# Shaping a minibinder against auxin-binding protein 1

The target, auxin-binding protein 1 from Arabidopsis thaliana: APCPINGLPIVRNISDLPQDNYGRPGLSHMTVAGSVLHGMKEVEIWLQTFAPGSETPIHRHSCEEVFVVLKGSGTLYLAETHGNFPGKPIEFPIFANSTIHIPINDAHQVKNTGHEDLQVLVIISRPPIKIFIYEDWFMPHTAARLKFPYYWDEQCIQESQKDEL

The starting minibinder, 87 residues long: MTEGERLERIDELKLAMHDLIVEFKEAMRQFYKSKNRRYRAIAMDDAKRTIEEMKAVLAELQQLSDDGALLRKYEATIAAFEEEARQ

Structure prediction before any mutation:
């Protein structure tokens, strides 16, 4: 059978989890606990590793997000949601043991500005995540595009198209 | 709540509604596009959850905004989306 009905086994070894870059060079993503793969209702948990120089898009989402830096260092770029567009972001250095919470709908971007892999454990609420992507920090909020498809744990769904976070 | 806080919250809710409308349309596009029964079921469930979120946003907007034309427009949009999702 291709997928567990209720996310079994309950205890899983993270080193045995599927890993994919989803077409994004320098990304390694593992769905530690997924809504599709494991039946999670309220949260998803991801383990993501960014090679030096790799970055997320500039994006926002309505779910809450917390991430913990496990390894490496980098920069969080964050803009408060005011006015018609994000504006110039505030930069926060992040490093091992940093804990970050992303306010709902604030535009943000994470970049590995260091020299070694940046590894983060990510928790998001209200799966599946829906991500609106900006081309730059001055693009109007209503012009940000929904990323599609947005299912990170789609291995339990027959592939019909692919997209990246 | 101050007048400034009220207006800012209204703007936030209007953006949330904009996002939800985009999300519903995309969920339905995936529903119509896919031949896979599981993808179709997931897309439809997502579309229906999106409608419920739209209703919650509208309910809060109705408490804060006096823009009757906008509120009626959102009500009509939700009704149209409900009809579409009934398929």
């Amino acid at each position: 059978a291709p997928c567990p009905i209720n996310g079994l086994p309950i205890v899983r070894n993270i080193s045995d989890l599927p890993q994919d870059n989803y077409g994004r060079p320098g990304l390694s993503h593992m769905t530690v606990a997924g809504s599709v793969l494991h039946g999670m209702k309220e949260v998803e948990i991801w383990l993501q590793t960014f090679a030096p120089g790799s970055e997320t898009p500039i994006h926002r989402h309505s779910c809450e997000e917390v991430f913990v830096v496990l390894k490496g260092s980098g920069t969080l770029y964050l803009a408060e949601t005011h006015g018609n567009f994000p504006g110039k972001p505030i930069e926060f250095p992040i490093f091992a043991n940093s804990t970050i919470h992303i306010p709902i709908n604030d535009a943000h971007q994470v970049k590995n500005t260091g020299h070694e892999d940046l590894q983060v454990l990510v928790i998001i609420s209200r799966p599946p995540i829906k991500i609106f992507i900006y081309e730059d920090w001055f693009m109007p909020h209503t012009a940000a595009r929904l990323k599609f498809p947005y299912y990170w744990d789609e291995q339990c769904i027959q592939e019909s198209q692919k997209d990246e976070l | 709540m101050t007048e400034g806080e009220r207006l800012e919250r209204i703007d936030e809710l209007k953006l949330a509604m904009h996002d939800l409308i985009v999300e519903f349309k995309e969920a339905m596009r995936q529903f119509y596009k896919s031949k896979n029964r599981r993808y179709r079921a997931i897309a439809m469930d997502d579309a229906k959850r999106t409608i419920e979120e739209m209703k919650a946003v509208l309910a809060e907007l109705q408490q804060l905004s006096d823009d009757g034309a906008l509120l009626r427009k959102y009500e009509a949009t939700i009704a149209a989306f409900e009809e579409e999702a009934r398929q």

The binder meets the target through its first two helices. Helix 1 lies against target His141, Thr142 and the hydrophobic Phe132, Leu146 and Phe148, and forms a salt bridge with Arg60. Helix 2 reaches target Arg126, Lys130, Tyr151 and Ile157.

All structures here are computer models, and every effect on binding is predicted from them rather than measured. Each trial is compared with the current lead, the best design up to that point. Substituted residues always belong to the binder, and their contact partners to the target.

## Helix 1 and its neighbours

Trial 1. Glu8 grazes target His82, His18 rests on Thr142, and Asp19 pairs with Arg60 while touching Phe132. What follows from changing Glu8 to His, His18 to Tyr and Asp19 to Ser?

Prediction: The modelled interface improves, and this becomes the current lead. His8 and Tyr18 hydrogen-bond to the backbones of target Thr81 and Thr142, respectively, while Ser19 holds Arg60 by a hydrogen bond. The added backbone bonds may help, but no substitution can be credited alone.

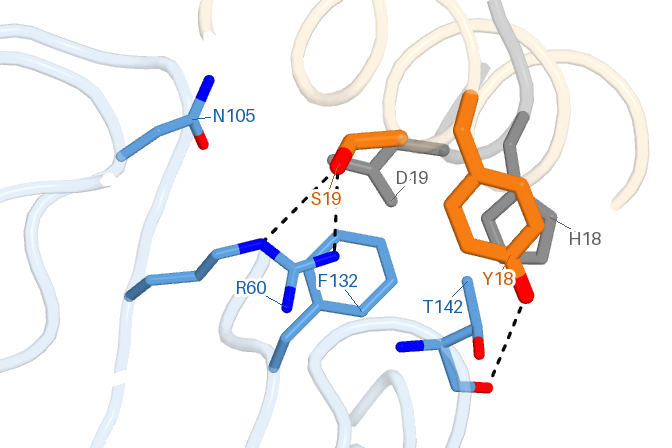
Asp19 to Ser and His18 to Tyr near target Arg60, Phe132 and Thr142, with old side chains gray, new ones orange and target residues blue. Dashes in these pictures mark polar contacts in a single prediction; a bond that most other predictions lack is treated as absent in the text.

Trial 2. Farther along helix 1, Glu26 lies against target Leu146 and Phe148. How does Glu26 to Phe fare?

Prediction: The modelled interface deteriorates. The ring touches the same residues, while binder Gln30 loses contact with target Phe148 and Pro149. A rigid ring may fit poorly despite the hydrophobic surroundings, though the contacts do not settle the cause.

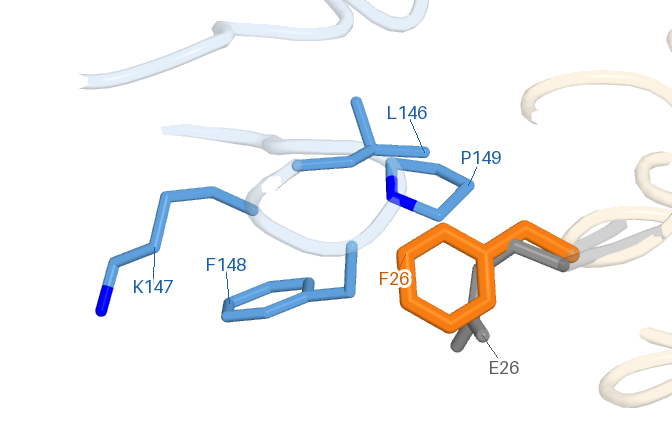
Glu26 to Phe beside target Leu146, Phe148 and Pro149.

Trial 3. Leu15 sits against target Arg60, Thr81 and His141, and Leu20 brushes Ser62. On helix 2, Tyr39 contacts target Tyr151, Glu154, Ile157 and Gln161. What do Leu15 to Asp, Leu20 to Tyr and Tyr39 to Asp do together?

Prediction: The modelled interface deteriorates sharply, and the binder cannot be placed reliably. Burying carboxylates where leucine and tyrosine packed could be costly, but there are no dependable contacts to confirm this.

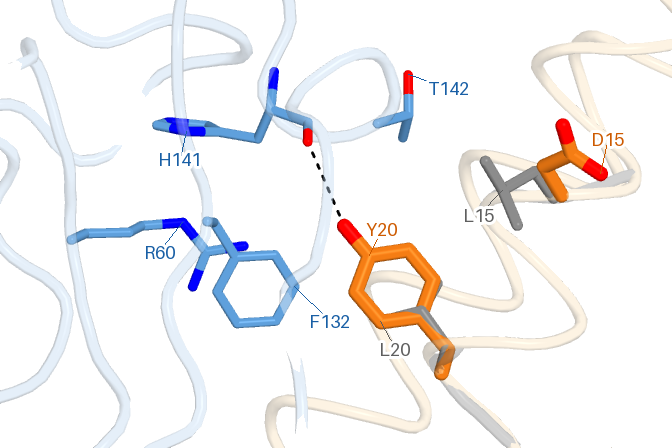
Leu20 to Tyr and Leu15 to Asp with target Arg60, Phe132 and His141, the old binder overlaid on the new pose.

Trial 4. Tyr18 bonds to the backbone of target Thr142, while Arg38 and Gln62 on helix 2 have no stable partners. What comes of Tyr18 to His, Arg38 to Tyr and Gln62 to Arg?

Prediction: The modelled interface holds about level, so the current lead stays. His18 loses the backbone bond, while Tyr38 meets target Ile5 and bonds to the backbones of Ser35 and Val36. Arg62 remains unengaged. Loss and gain may cancel, or both may be small.

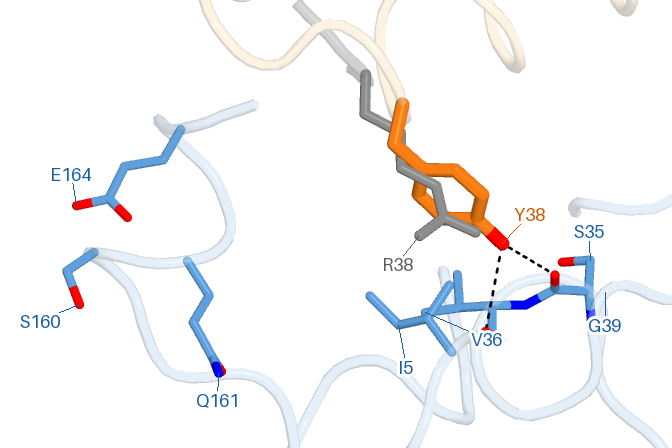
Arg38 to Tyr near target Ile5, Ser35 and Val36.

Trial 5. Glu12 touches target Thr81 and lies near the similarly charged Asp106. Leu20 skims target Ser62, and Arg86 on helix 3 has no regular contact. What is the effect of Glu12 to Arg, Leu20 to Tyr and Arg86 to Lys?

Prediction: The modelled interface improves slightly, and all three are carried forward. Arg12 forms a salt bridge with target Asp106 and bonds to the Ile104 backbone, Tyr20 settles against Ser62, and Lys86 stays free. Replacing repulsion with attraction is a plausible contributor, though it is not tested alone.

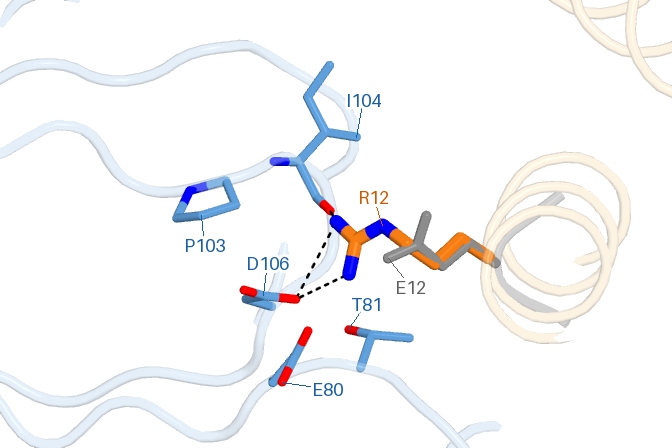
Glu12 to Arg near target Thr81, Ile104 and Asp106.

## Both helices and the connecting loop

Trial 6. Leu15 contacts target Arg60 and His141, and the loop residue Asn36 bonds to the Ile157 backbone. Arg49 on helix 2 engages target Glu42 and the Lys41 backbone. How do Leu15 to Thr, Asn36 to Tyr and Arg49 to Gln fare?

Prediction: The modelled interface is about as good as before, and none is kept. Thr15 packs against target Thr81 and His141, Tyr36 meets Lys162 and Asp163, and Gln49 only grazes Arg126. Branched threonine may preserve enough of leucine's packing.

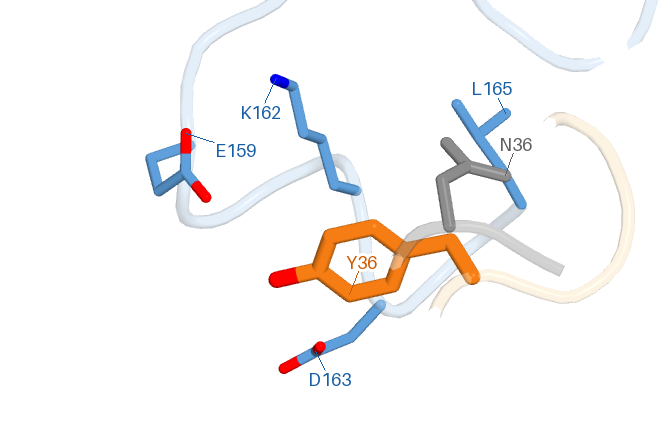
Asn36 to Tyr near target Lys162 and Asp163, the old binder overlaid on the new pose.

Trial 7. Asn36 and Tyr39 both touch target Ile157, and Tyr39 also meets Tyr150. Asp46 on helix 2 pairs with target Lys130 and touches Phe148. What happens with Asn36 to Gln, Tyr39 to Leu and Asp46 to Glu?

Prediction: With no clear change in the modelled interface, the current lead stands. Gln36 moves to target Asp163, Leu39 retains Tyr150 and Ile157, and Glu46 keeps the salt bridge. Conserving hydrophobicity at 39 and charge at 46 probably explains the tolerance.

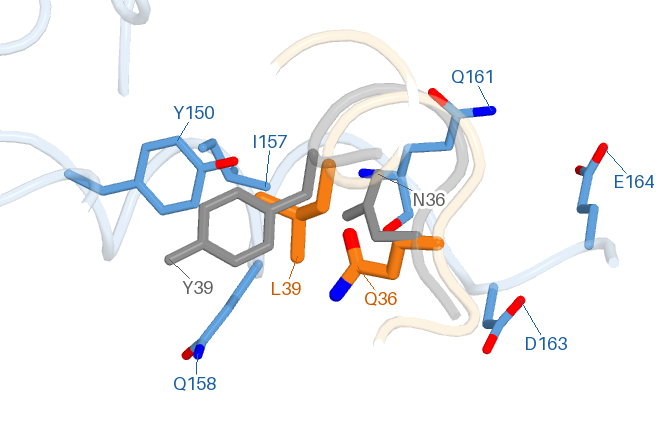
Asn36 to Gln and Tyr39 to Leu near target Tyr150, Ile157 and Asp163.

Trial 8. Ala16 on helix 1 just reaches target Asn105. What does Ala16 to Leu do?

Prediction: The modelled interface neither improves nor deteriorates appreciably, and alanine stays. Leucine does pack against Asn105, but a polar partner probably offers little hydrophobic reward.

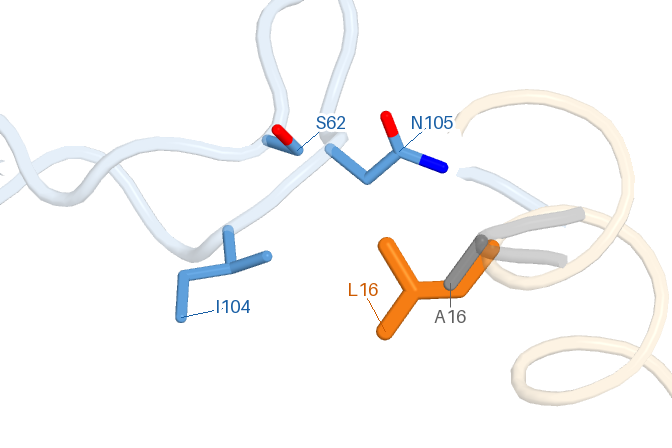
Ala16 to Leu beside target Ser62, Ile104 and Asn105.

Trial 9. Arg12 holds target Asp106 and Ile104, Leu15 leans on Arg60 and His141, and Thr50 on helix 2 brushes Arg126. What results from Arg12 to His, Leu15 to Ser and Thr50 to Gln?

Prediction: The modelled interface deteriorates greatly, and the binder shifts. His12 touches target Thr81 without the salt bridge, Ser15 scarcely reaches leucine's partners, and Gln50 grazes Lys130. Losing charge pairing and packing together may unseat helix 1.

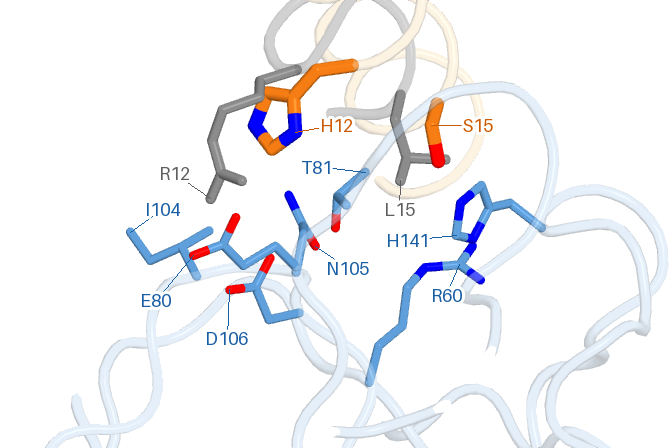
Arg12 to His and Leu15 to Ser near target Arg60, Asp106 and His141.

## The start of helix 2

Trial 10. In the current lead, Arg38 bonds to the backbone of target Val36. How does Arg38 to Gly compare?

Prediction: The modelled interface comes out about even, and arginine is retained. The glycine backbone bonds to target Gln161, and the long side chain appears dispensable.

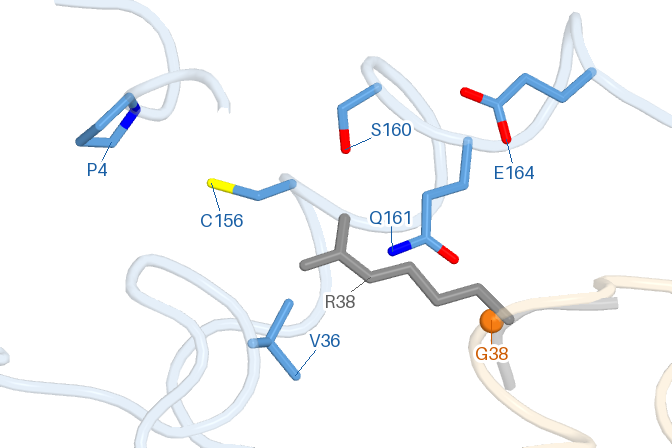
Arg38 to Gly near target Val36 and Gln161.

Trial 11. Next door, Tyr39 rests against target Tyr150 and Ile157. What does Tyr39 to Trp bring?

Prediction: This single substitution improves the modelled interface and joins the current lead. Trp39 contacts target Pro128, Phe148, Pro149 and Ile157. Binder Gln30 gains a bond to the target's Phe148 backbone, and binder Ile42 reaches target Val36. The broader indole ring likely fills this nonpolar patch more completely.

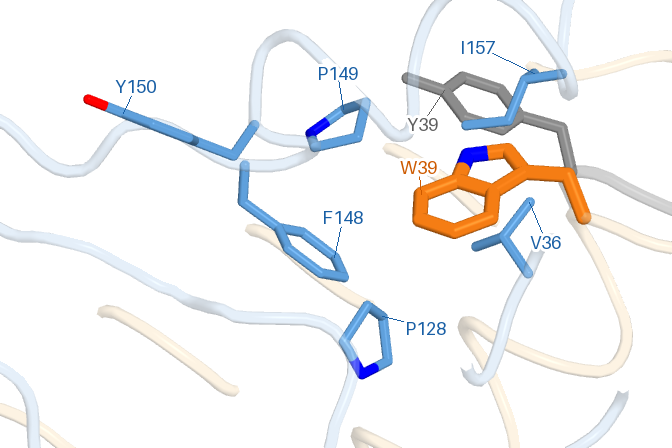
Tyr39 to Trp among target Pro128, Phe148, Pro149 and Ile157.

## The contact face of helix 1

Trial 12. Leu15 touches target Arg60 and His141, Glu23 bonds to Ser62 beside Lys130 and Phe132, and Arg49 engages Lys41 and Glu42. What follows from Leu15 to Trp, Glu23 to Asn and Arg49 to Asn?

Prediction: A large deterioration of the modelled interface follows. Trp15 spreads across target Thr81, His82, His141 and Thr142, but Asn23 keeps only Lys130 and Asn49 disengages. Binder Arg12 and Tyr18 lose their backbone bonds to target Ile104 and Thr142. Bulk at 15 may disturb its neighbours, although the shortened side chains could also be responsible.

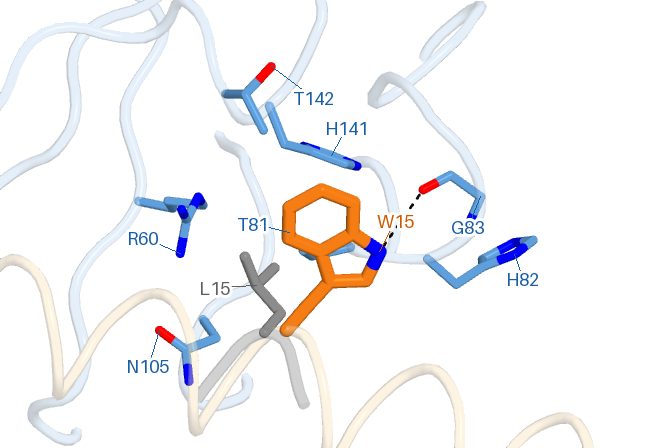
Leu15 to Trp near target Thr81, His82, His141 and Thr142.

Trial 13. His8 now touches and hydrogen-bonds to target Glu80. What is the effect of His8 to Arg?

Prediction: The modelled interface is essentially as favorable as before, and histidine stays. Despite its complementary charge, Arg8 finds no lasting partner, suggesting that this contact contributes little.

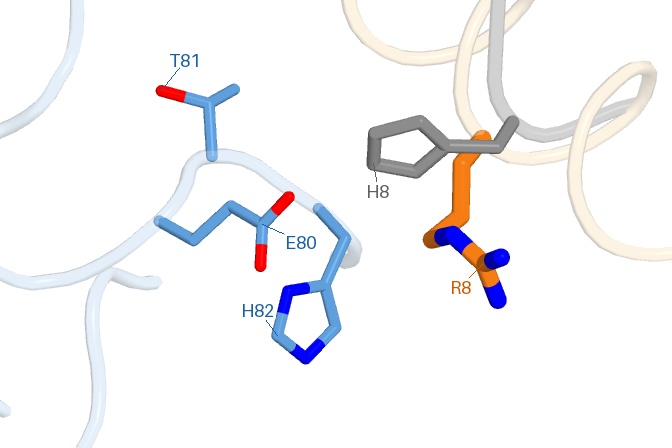
His8 to Arg near target Glu80, Thr81 and His82.

## Across the two-helix surface

Trial 14. Ser19 bonds to target Arg60 and touches Phe132, Arg37 on helix 2 has no stable partner, and Trp39 covers the Pro128 and Phe148 patch. How do Ser19 to Asp, Arg37 to Glu and Trp39 to Tyr fare?

Prediction: Together they make the modelled interface deteriorate. Asp19 regains its salt bridge, Glu37 stays free, and Tyr39 turns to target Val36, Tyr151 and Glu154. Trial 11 points to the loss of tryptophan as a likely cause.

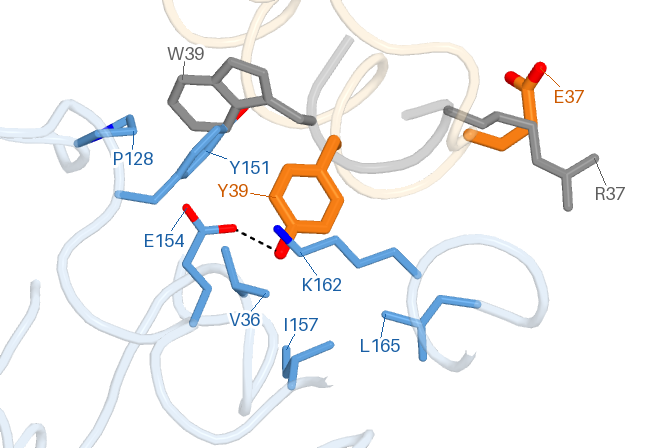
Trp39 to Tyr and Arg37 to Glu with target Val36, Pro128, Tyr151 and Glu154.

Trial 15. Arg37 makes no consistent contact with the target. What does Arg37 to Ile do alone?

Prediction: The modelled interface holds steady, and the substitution is not kept. Ile37 merely skims target Glu164, so this position seems peripheral.

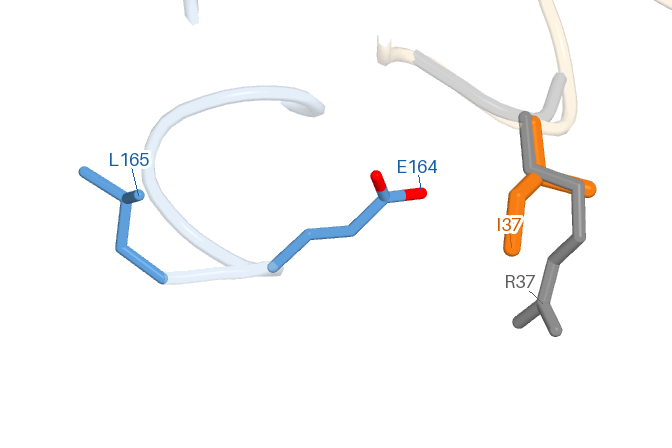
Arg37 to Ile near target Glu164 and Leu165.

Trial 16. Tyr20 lies on target Ser62, Glu26 on Leu146 and Phe148, and Trp39 on its nonpolar patch. What comes of Tyr20 to His, Glu26 to Val and Trp39 to Met?

Prediction: Here the modelled interface deteriorates. His20 only brushes target Ser62 and Arg126, Val26 exchanges Phe148 for Tyr150, and Met39 meets Val36, Tyr151 and Ile157. Reduced coverage of Phe148 and the prolines may matter, though the three effects cannot be separated.

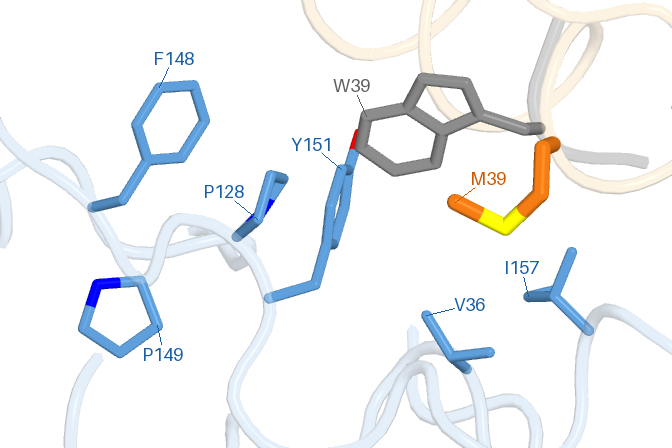
Trp39 to Met among target Val36, Phe148, Tyr151 and Ile157.

Trial 17. Leu15 contacts target Arg60 and His141, Trp39 spans Pro128, Phe148, Pro149 and Ile157, and Arg49 holds Lys41 and Glu42. What happens with Leu15 to Ser, Trp39 to Ala and Arg49 to Tyr?

Prediction: The modelled interface deteriorates severely. Ser15 and Ala39 hardly reach the target, and Tyr49 moves to Arg126. Stripping hydrophobic packing from both helices is the probable reason.

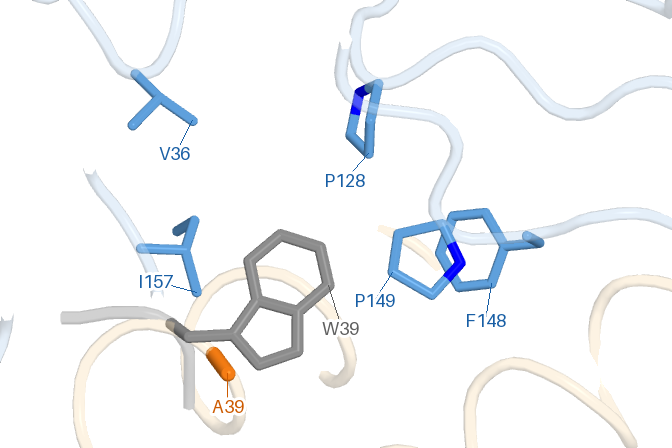
Trp39 to Ala among target Pro128, Phe148, Pro149 and Ile157.

## The whole interface

The best design comes from trial 11, and its modelled interface is confidently placed and greatly improved over the start. It carries His8, Arg12, Tyr18, Ser19, Tyr20, Trp39 and Lys86.

Its sequence: MTEGERLHRIDRLKLAMYSYIVEFKEAMRQFYKSKNRRWRAIAMDDAKRTIEEMKAVLAELQQLSDDGALLRKYEATIAAFEEEAKQ

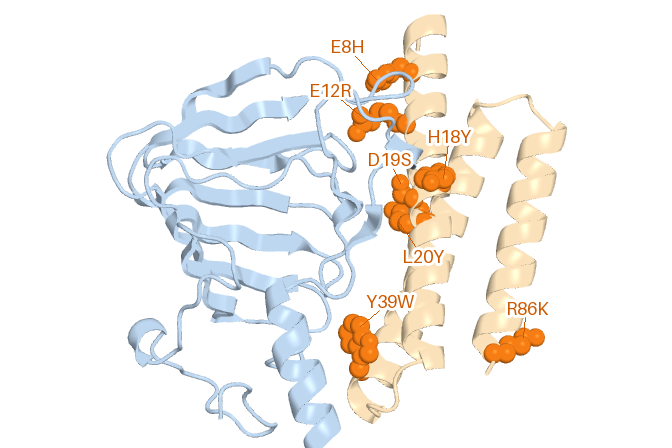
The final complex, with the target pale blue, the binder pale orange and side chains that differ from the start as orange spheres.

The predictions favor a hydrophobic anchor on each contacting helix. The clearest is binder Trp39, against target Pro128, Phe148, Pro149 and Ile157. The other appears to be a medium-sized side chain at binder position 15, against target His141. Leucine serves and threonine is tolerated, whereas every variant with Asp, Ser or Trp there fares far worse, always alongside other substitutions.

Around these anchors, the favored design places a positive residue at 12 near target Asp106, an acid at 46 facing Lys130, tyrosines at 18 and 20 against Thr142 and Ser62, and a small hydrogen-bonding residue at 19 beside Arg60, though none is tested alone. Binder positions 8, 16, 37 and 38 tolerate the single changes tried. The predictions argue against phenylalanine at 26, against shrinking or charging the anchors drastically, and against assuming that extra contact alone makes a better interface.